Shaping a minibinder for a Fic family protein

The target is a Fic family protein from Gammaproteobacteria, or possibly one domain of it.

Target sequence: MSFVLAKTRFYEVYGDQLNDRQARIVSRVFAEGRKGFEDGITTRKYEAITKCPNRTASRDLSDLIAKGIIIPLPDGGRTTRYELTMVEPALPGLMRK

Starting binder, 69 residues: NEKREAIKSLKKALKILRKITLKLFNEMQRTGGKSSKEYRRYVRALRSLAIIRAGMRIAIKELKKELKQ

Co-folded model of the target and the binder:
């Protein structure tokens, strides 16, 4: 249930800012559900899903970072993993009842 | 009107925050240990900026809806 609302909200906020390759990776993460979110996105996964060279994947991921659409996961390891920025319906302080 | 001016201001701020985000991300990439306190500080900053910017984008969309009425 929360994935359906999160997916809808994500596309409302970010959908028009994604190129075709970036849309493919986003769609794949949502389709994989909890496992997709837990595994995160790596440059290698991006290349495999979008069928693009490394330099294109790196540029696309940097663009997503710059737009705030993805953020690095705190467990950095050797390979940086990214997660989609989850959008809440309202900021806590602004929409308090 | 005030709604149009607010949209302009938010869009301008988003452009500035995009630049700051890239700067912080590049600084984070130069951190020696990716499990360090310093790396985690950068991740928290990037996360906070992403959340604020999402709120700003939502506000822009809501204000645009108001103008269409």
């Amino acid at each position: 249930m929360s994935f359906v609302l999160a997916k809808t909200r994500f596309y409302e906020v970010y959908g028009d800012q994604l190129n075709d390759r970036q849309a493919r990776i986003v769609s794949r993460v949502f389709a994989e559900g909890r496992k997709g979110f837990e595994d995160g996105i790596t440059t290698r996964k991006y290349e495999a899903i979008t069928k693009c060279p490394n330099r294109t994947a790196s540029r696309d991921l940097s663009d997503l970072i710059a737009k705030g659409i993805i953020i690095p996961l705190p467990d950095g390891g050797r390979t940086t993993r990214y997660e989609l920025t989850m959008v809440e319906p309202a900021l806590p302080g602004l929409m308090r009842k | 009107n005030e709604k149009r001016e607010a949209i302009k201001s938010l869009k301008k701020a988003l452009k500035i925050l995009r630049k700051i985000t890239l700067k912080l991300f590049n600084e984070m990439q130069r951190t020696g240990g990716k499990s360090s306190k310093e790396y985690r500080r950068y991740v928290r900053a990037l996360r906070s900026l992403a959340i604020i910017r999402a709120g700003m984008r939502i506000a822009i969309k809501e204000l645009k809806k108001e103008l269409k009425q």

The target's site spans helical patches around Val13 and Ile65, strands carrying Ile71, Pro72, Tyr82 and Glu83, and neighbouring loops. Two binder helices lie across it. Each mutant alters the template, meaning the best binder so far. All structures, and every rise or fall in binding, are computed predictions that no measurement has confirmed.

What happens with Ala50Ile, in the binder's second helix?

Result: Predicted affinity falls. Isoleucine keeps alanine's contact with target Gly68 and adds Ile71 and Thr85, but binder Lys34 and Arg53 lose contacts. A branched side chain here may nudge the helix out of place.

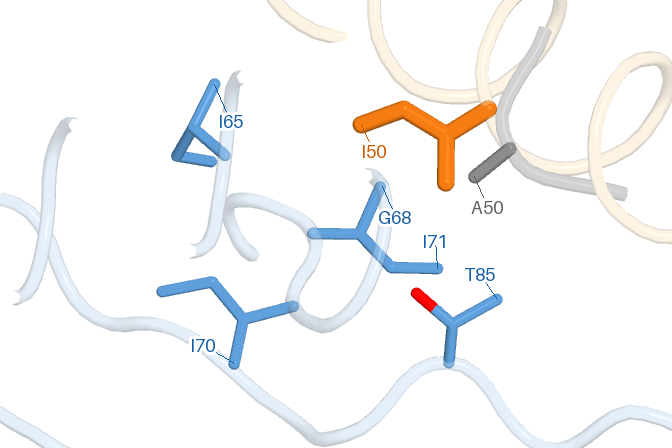
Ala50Ile near target Gly68, Ile71 and Thr85, with the old side chain gray, the new one orange and target residues blue. Dashes in these pictures mark polar contacts in a single prediction; only those that persist from model to model count as bonds in the text.

How does Arg47Leu, a turn earlier, fare?

Result: It underperforms in silico. Leucine still rests against target Ile71 but cannot form arginine's salt bridge to Glu83, which suggests that the charge pair matters.

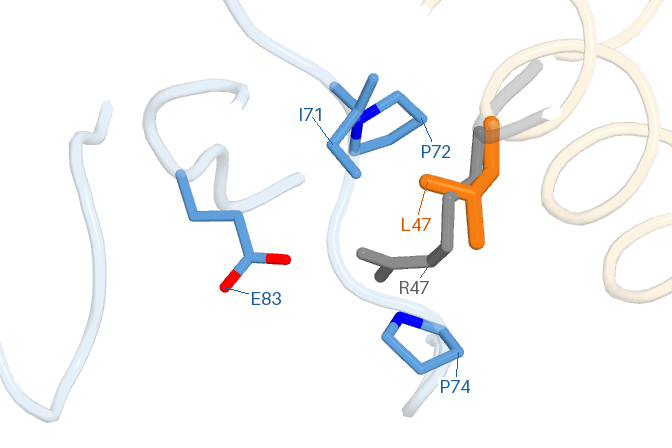
Arg47Leu beside target Ile71 and Glu83.

What about Val43Met+Ile58Tyr, both in the second helix?

Result: This mutant is predicted to bind far more weakly. In the template, Val43 meets target Pro72, Leu73 and Pro74, while Ile58 meets target Arg9, Val13 and Val87. The mutant cannot be placed reliably, and either larger side chain could be crowding the interface.

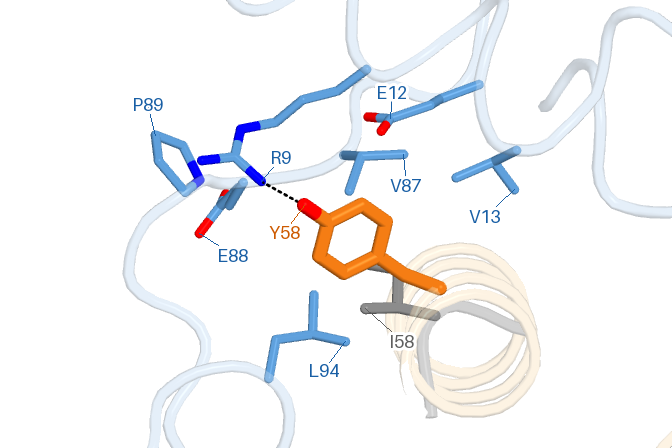
Ile58Tyr with target Arg9, Val13 and Val87.

What does Phe25Gln+Ala54Glu, one change in each helix, do?

Result: Predicted affinity falls sharply, leaving no dependable model of the complex. The template's Phe25 covers target Ile65, Pro72 and Tyr82, while its Ala54 only grazes target Val13, Tyr14 and Val87. Losing the ring, burying a charge, or both could be responsible.

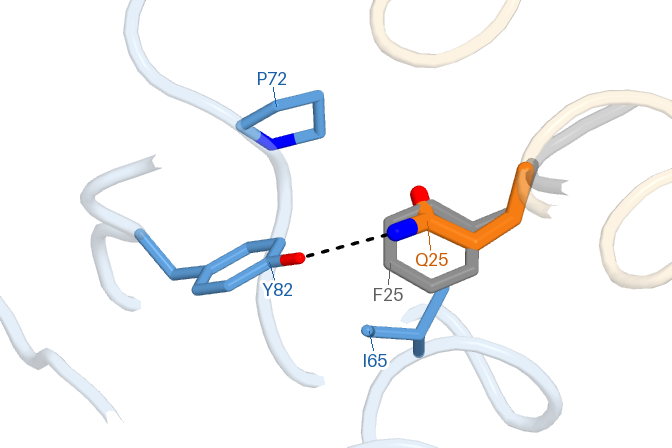
Phe25Gln with target Ile65, Pro72 and Tyr82.

How does the second helix take the aromatic pair Arg40Trp+Arg47Tyr?

Result: The mutant underperforms badly in silico. Tryptophan leans on target Pro74, which Arg40 hardly reaches. Tyrosine retains target Ile71 but gives up the Glu83 salt bridge. That loss probably contributes again, though the tryptophan may share the blame.

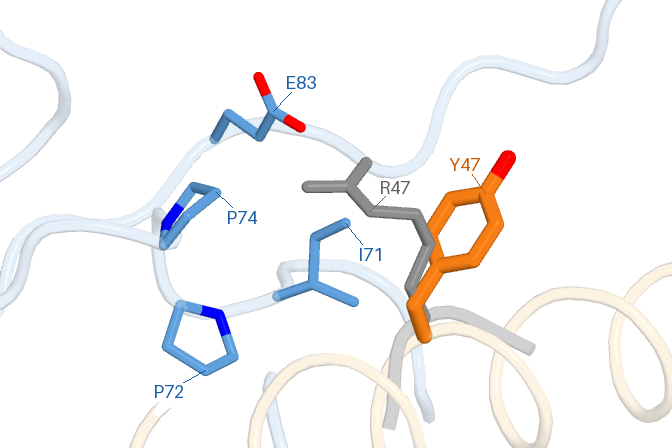
Arg47Tyr near target Ile71, Pro74 and Glu83.

What follows from Lys61Met, late in the second helix?

Result: Predicted binding is about the same, and the template stays. Methionine preserves contact with target Glu12 and Val13 but drops the hydrogen bond to Glu12's backbone. Binder Lys34 also lets go of target Gly76 and Thr80, so these links appear dispensable.

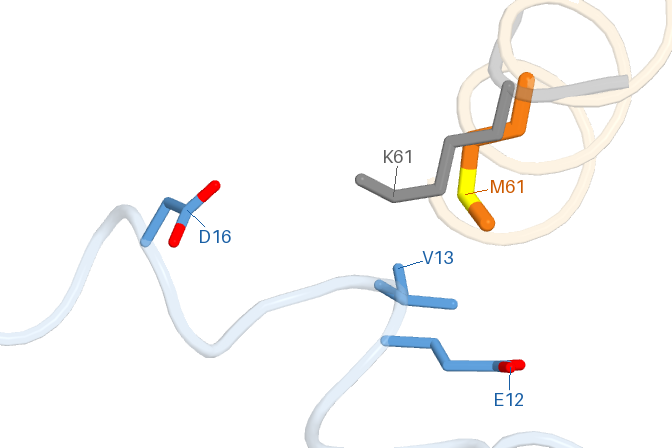
Lys61Met beside target Glu12, Val13 and Asp16.

And Ala54Gln, midway along that helix?

Result: It is predicted to boost binding and becomes the template. Where alanine scarcely reaches the surface, glutamine lies against target Tyr14 and Val87 and hydrogen bonds to Tyr14 and the backbone of Thr85 and Met86. Its neutral amide can both donate and accept hydrogen bonds, which likely suits these partners.

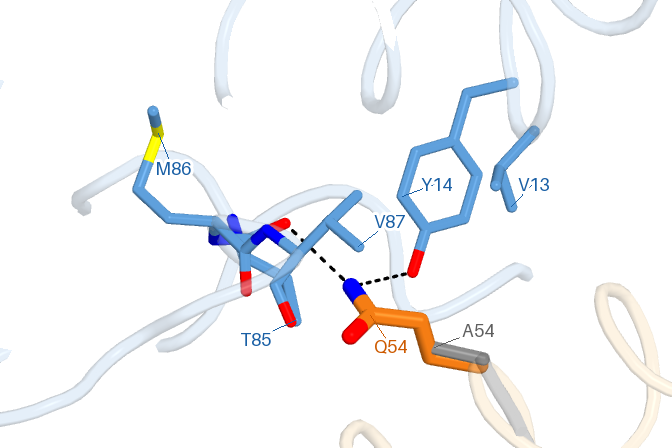
Ala54Gln among target Tyr14, Thr85, Met86 and Val87.

What comes of Leu46Trp+Arg53Trp, on the same helix?

Result: The pair is predicted to diminish binding greatly. In the template, Leu46 touches target Pro72, and Arg53 hydrogen bonds to the backbone of target Ala66. No convincing arrangement emerges for the mutant, perhaps because one or both bulky rings cannot fit.

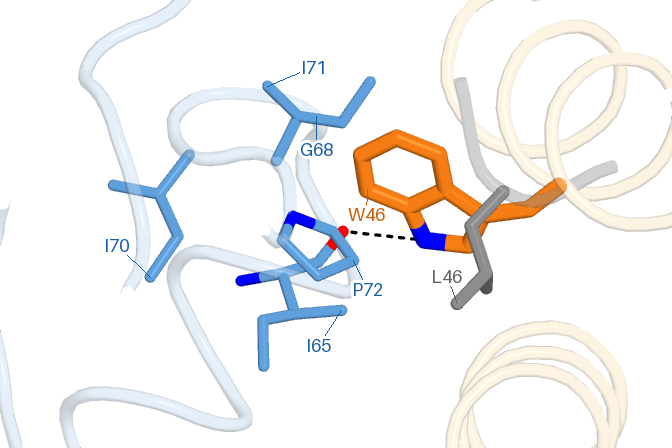
Leu46Trp near target Ile65, Ile71 and Pro72.

Where does Phe25Tyr+Lys61His, involving both helices, lead?

Result: Predicted affinity holds level, and neither change is kept. Tyrosine maintains the ring's contacts with target Ile65 and Tyr82, reaches Ser62 and hydrogen bonds to Tyr82. Histidine leaves target Glu12 and Val13 for Leu94. Both changes may be neutral, or their effects may cancel.

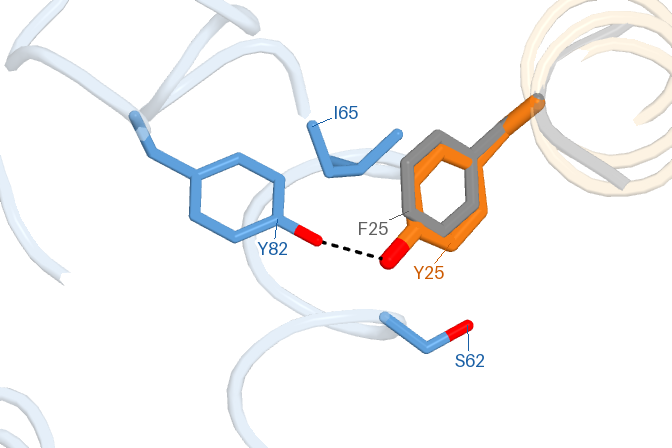
Phe25Tyr with target Ser62, Ile65 and Tyr82.

What would you expect of Arg18Ile+Ala50Glu, again one per helix?

Result: Much weaker binding is predicted, and the binder's placement becomes uncertain. The first change removes Arg18's salt bridge to target Asp63. The second puts a carboxylate where alanine sits against target Gly68. Crowding there would agree with Ala50Ile, but this pair cannot establish it.

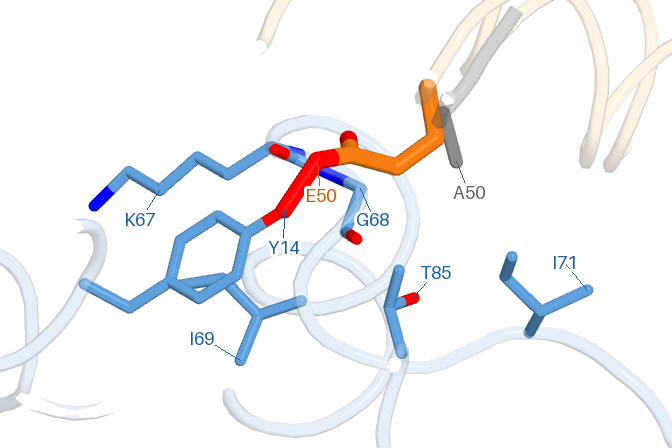
Ala50Glu near target Lys67, Gly68 and Ile71.

How about Arg18Gln+Leu46Ile, in the first and second helices?

Result: Predicted affinity rises, and both changes enter the template. Glutamine stays against target Ala66 without the Asp63 salt bridge, and isoleucine, like leucine, touches target Pro72. Binder Phe25 now reaches target Ser62, and binder Arg47 hydrogen bonds to the backbone of target Pro72. The helices may settle better, though neither change can be credited alone.

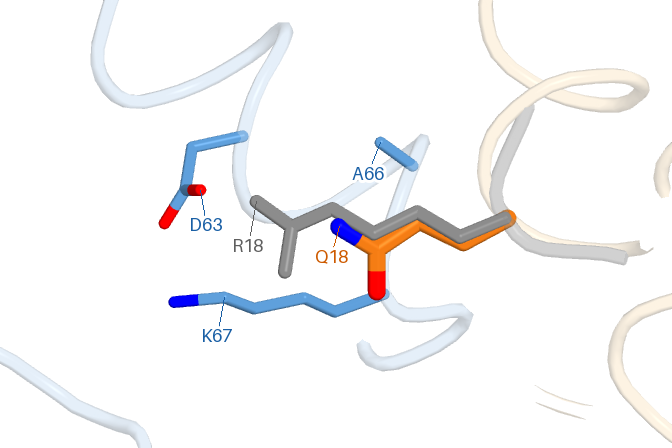
Arg18Gln beside target Asp63, Ala66 and Lys67.

What does Phe25Met do in the first helix?

Result: It underperforms by a wide margin in silico. Methionine keeps target Ile65 and Tyr82 but loses Ser62. Binder Thr21 slips off target Ala66, and binder Lys34 replaces Gln29 in bonding to target Thr80. A flexible chain seems a poor substitute for a broad, rigid ring.

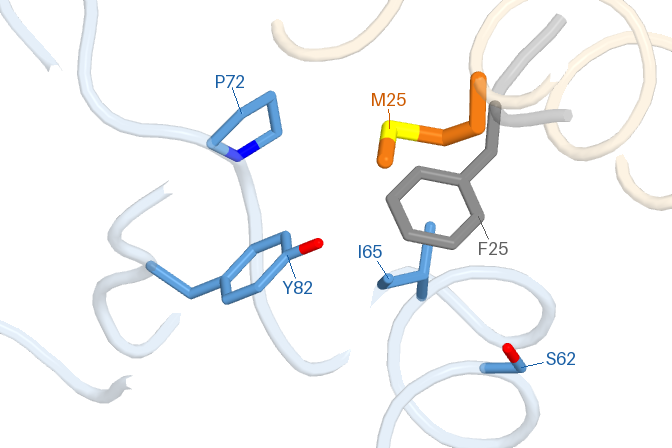
Phe25Met with target Ser62, Ile65 and Tyr82.

How does Arg53Met, in the second helix, compare?

Result: This mutant is predicted to bind more tightly and takes over as template. It trades a hydrogen bond to the backbone of target Ala66 for packing against Lys67. Methionine plausibly suits that lysine's hydrocarbon stem while removing a nearby positive charge. Elsewhere, binder Lys61 gains contact with target Val13, and binder Arg57 loses its bond to target Gln17.

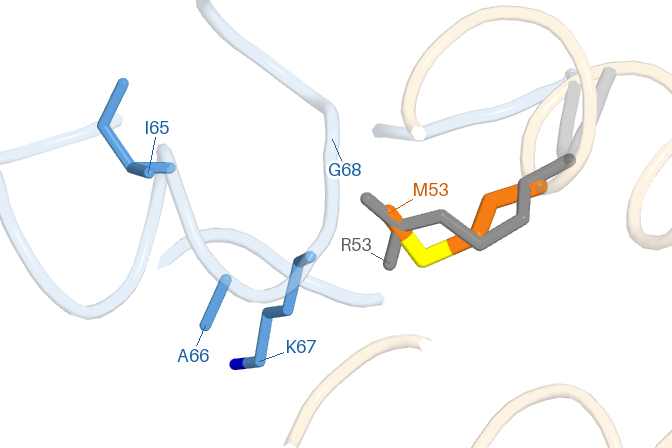
Arg53Met beside target Ala66 and Lys67.

What about Arg57Ile, a turn further on?

Result: Modelled binding is essentially unchanged, so arginine stays. Isoleucine still covers target Val13 and Tyr14 but forfeits the hydrogen bond to Lys67's backbone, and binder Gln54 loses its bond to target Thr85. Packing may be this position's main job.

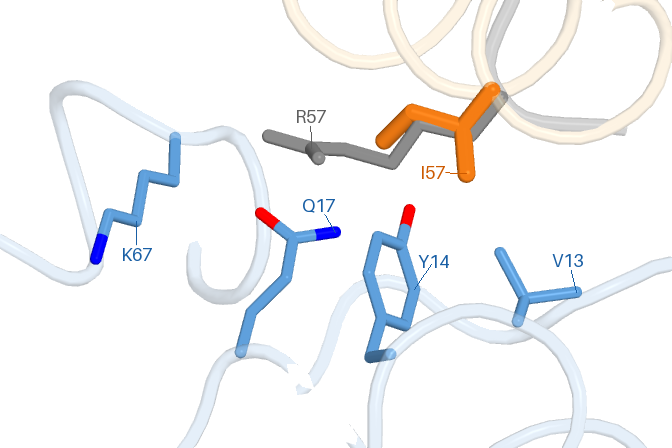
Arg57Ile near target Val13, Tyr14 and Lys67.

What is the effect of Asn26Lys+Ile46Leu, spanning both helices?

Result: It ties with the template in silico and is not adopted. Lysine hydrogen bonds to target Ser62, whereas asparagine has no lasting partner, and the restored leucine still meets target Pro72. The contacts do not explain why the added bond brings no gain.

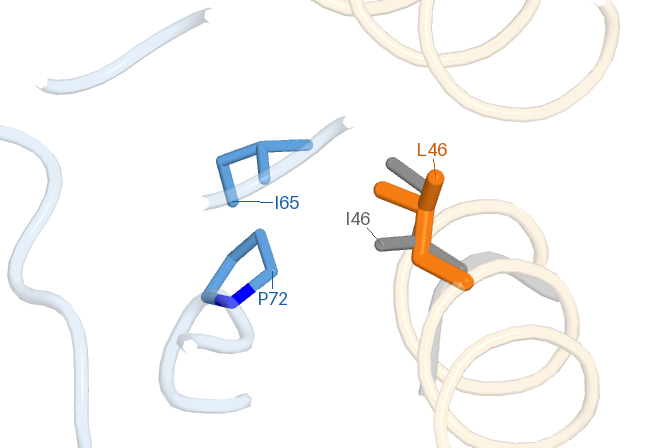
Ile46Leu with target Ile65 and Pro72.

What happens with Arg40Lys, early in the second helix?

Result: Predicted affinity hardly moves, and the template stands. Both positively charged side chains merely brush target Pro74, as fits a position at the rim.

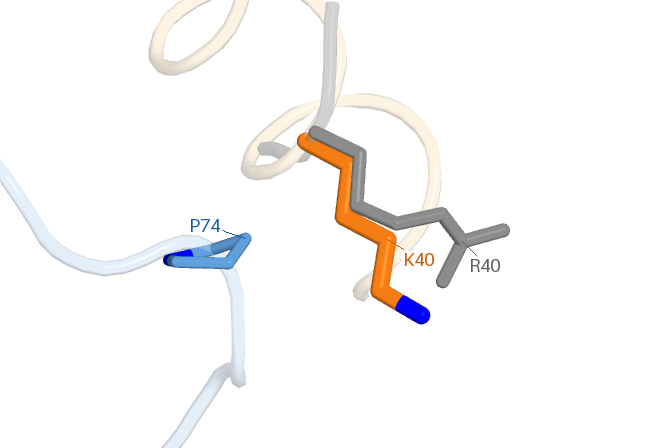
Arg40Lys near target Pro74.

The best design overall carries Arg18Gln+Leu46Ile+Arg53Met+Ala54Gln. It far outperforms the starting binder in silico, and its interface is modelled with confidence.

Final sequence: NEKREAIKSLKKALKILQKITLKLFNEMQRTGGKSSKEYRRYVRAIRSLAIIMQGMRIAIKELKKELKQ

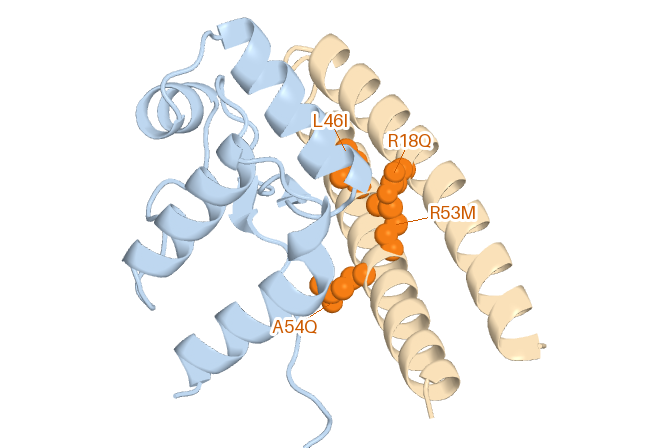
The final complex, with the target pale blue, the binder pale orange and side chains that differ from the start as orange spheres.

What, then, does this target want? The predictions favor an aromatic ring at binder position 25 against target Ile65 and Tyr82, arginine at 47 paired with target Glu83, methionine at 53 along target Lys67, and glutamine at 54 bonding to target Tyr14 and the backbone of Thr85 and Met86. They also favor glutamine at binder position 18 together with isoleucine, or perhaps leucine, at 46, and a small residue at 50 facing target Gly68. Binder positions 40, 57 and 61 tolerate some variation.

The predictions argue against losing the ring at 25 or the salt bridge at 47, and against enlarging 50. Added bulk at 43, 46 or 58, tryptophan at 40 or 53, isoleucine at 18 and glutamate at 54 also look risky, although that evidence comes only from paired changes.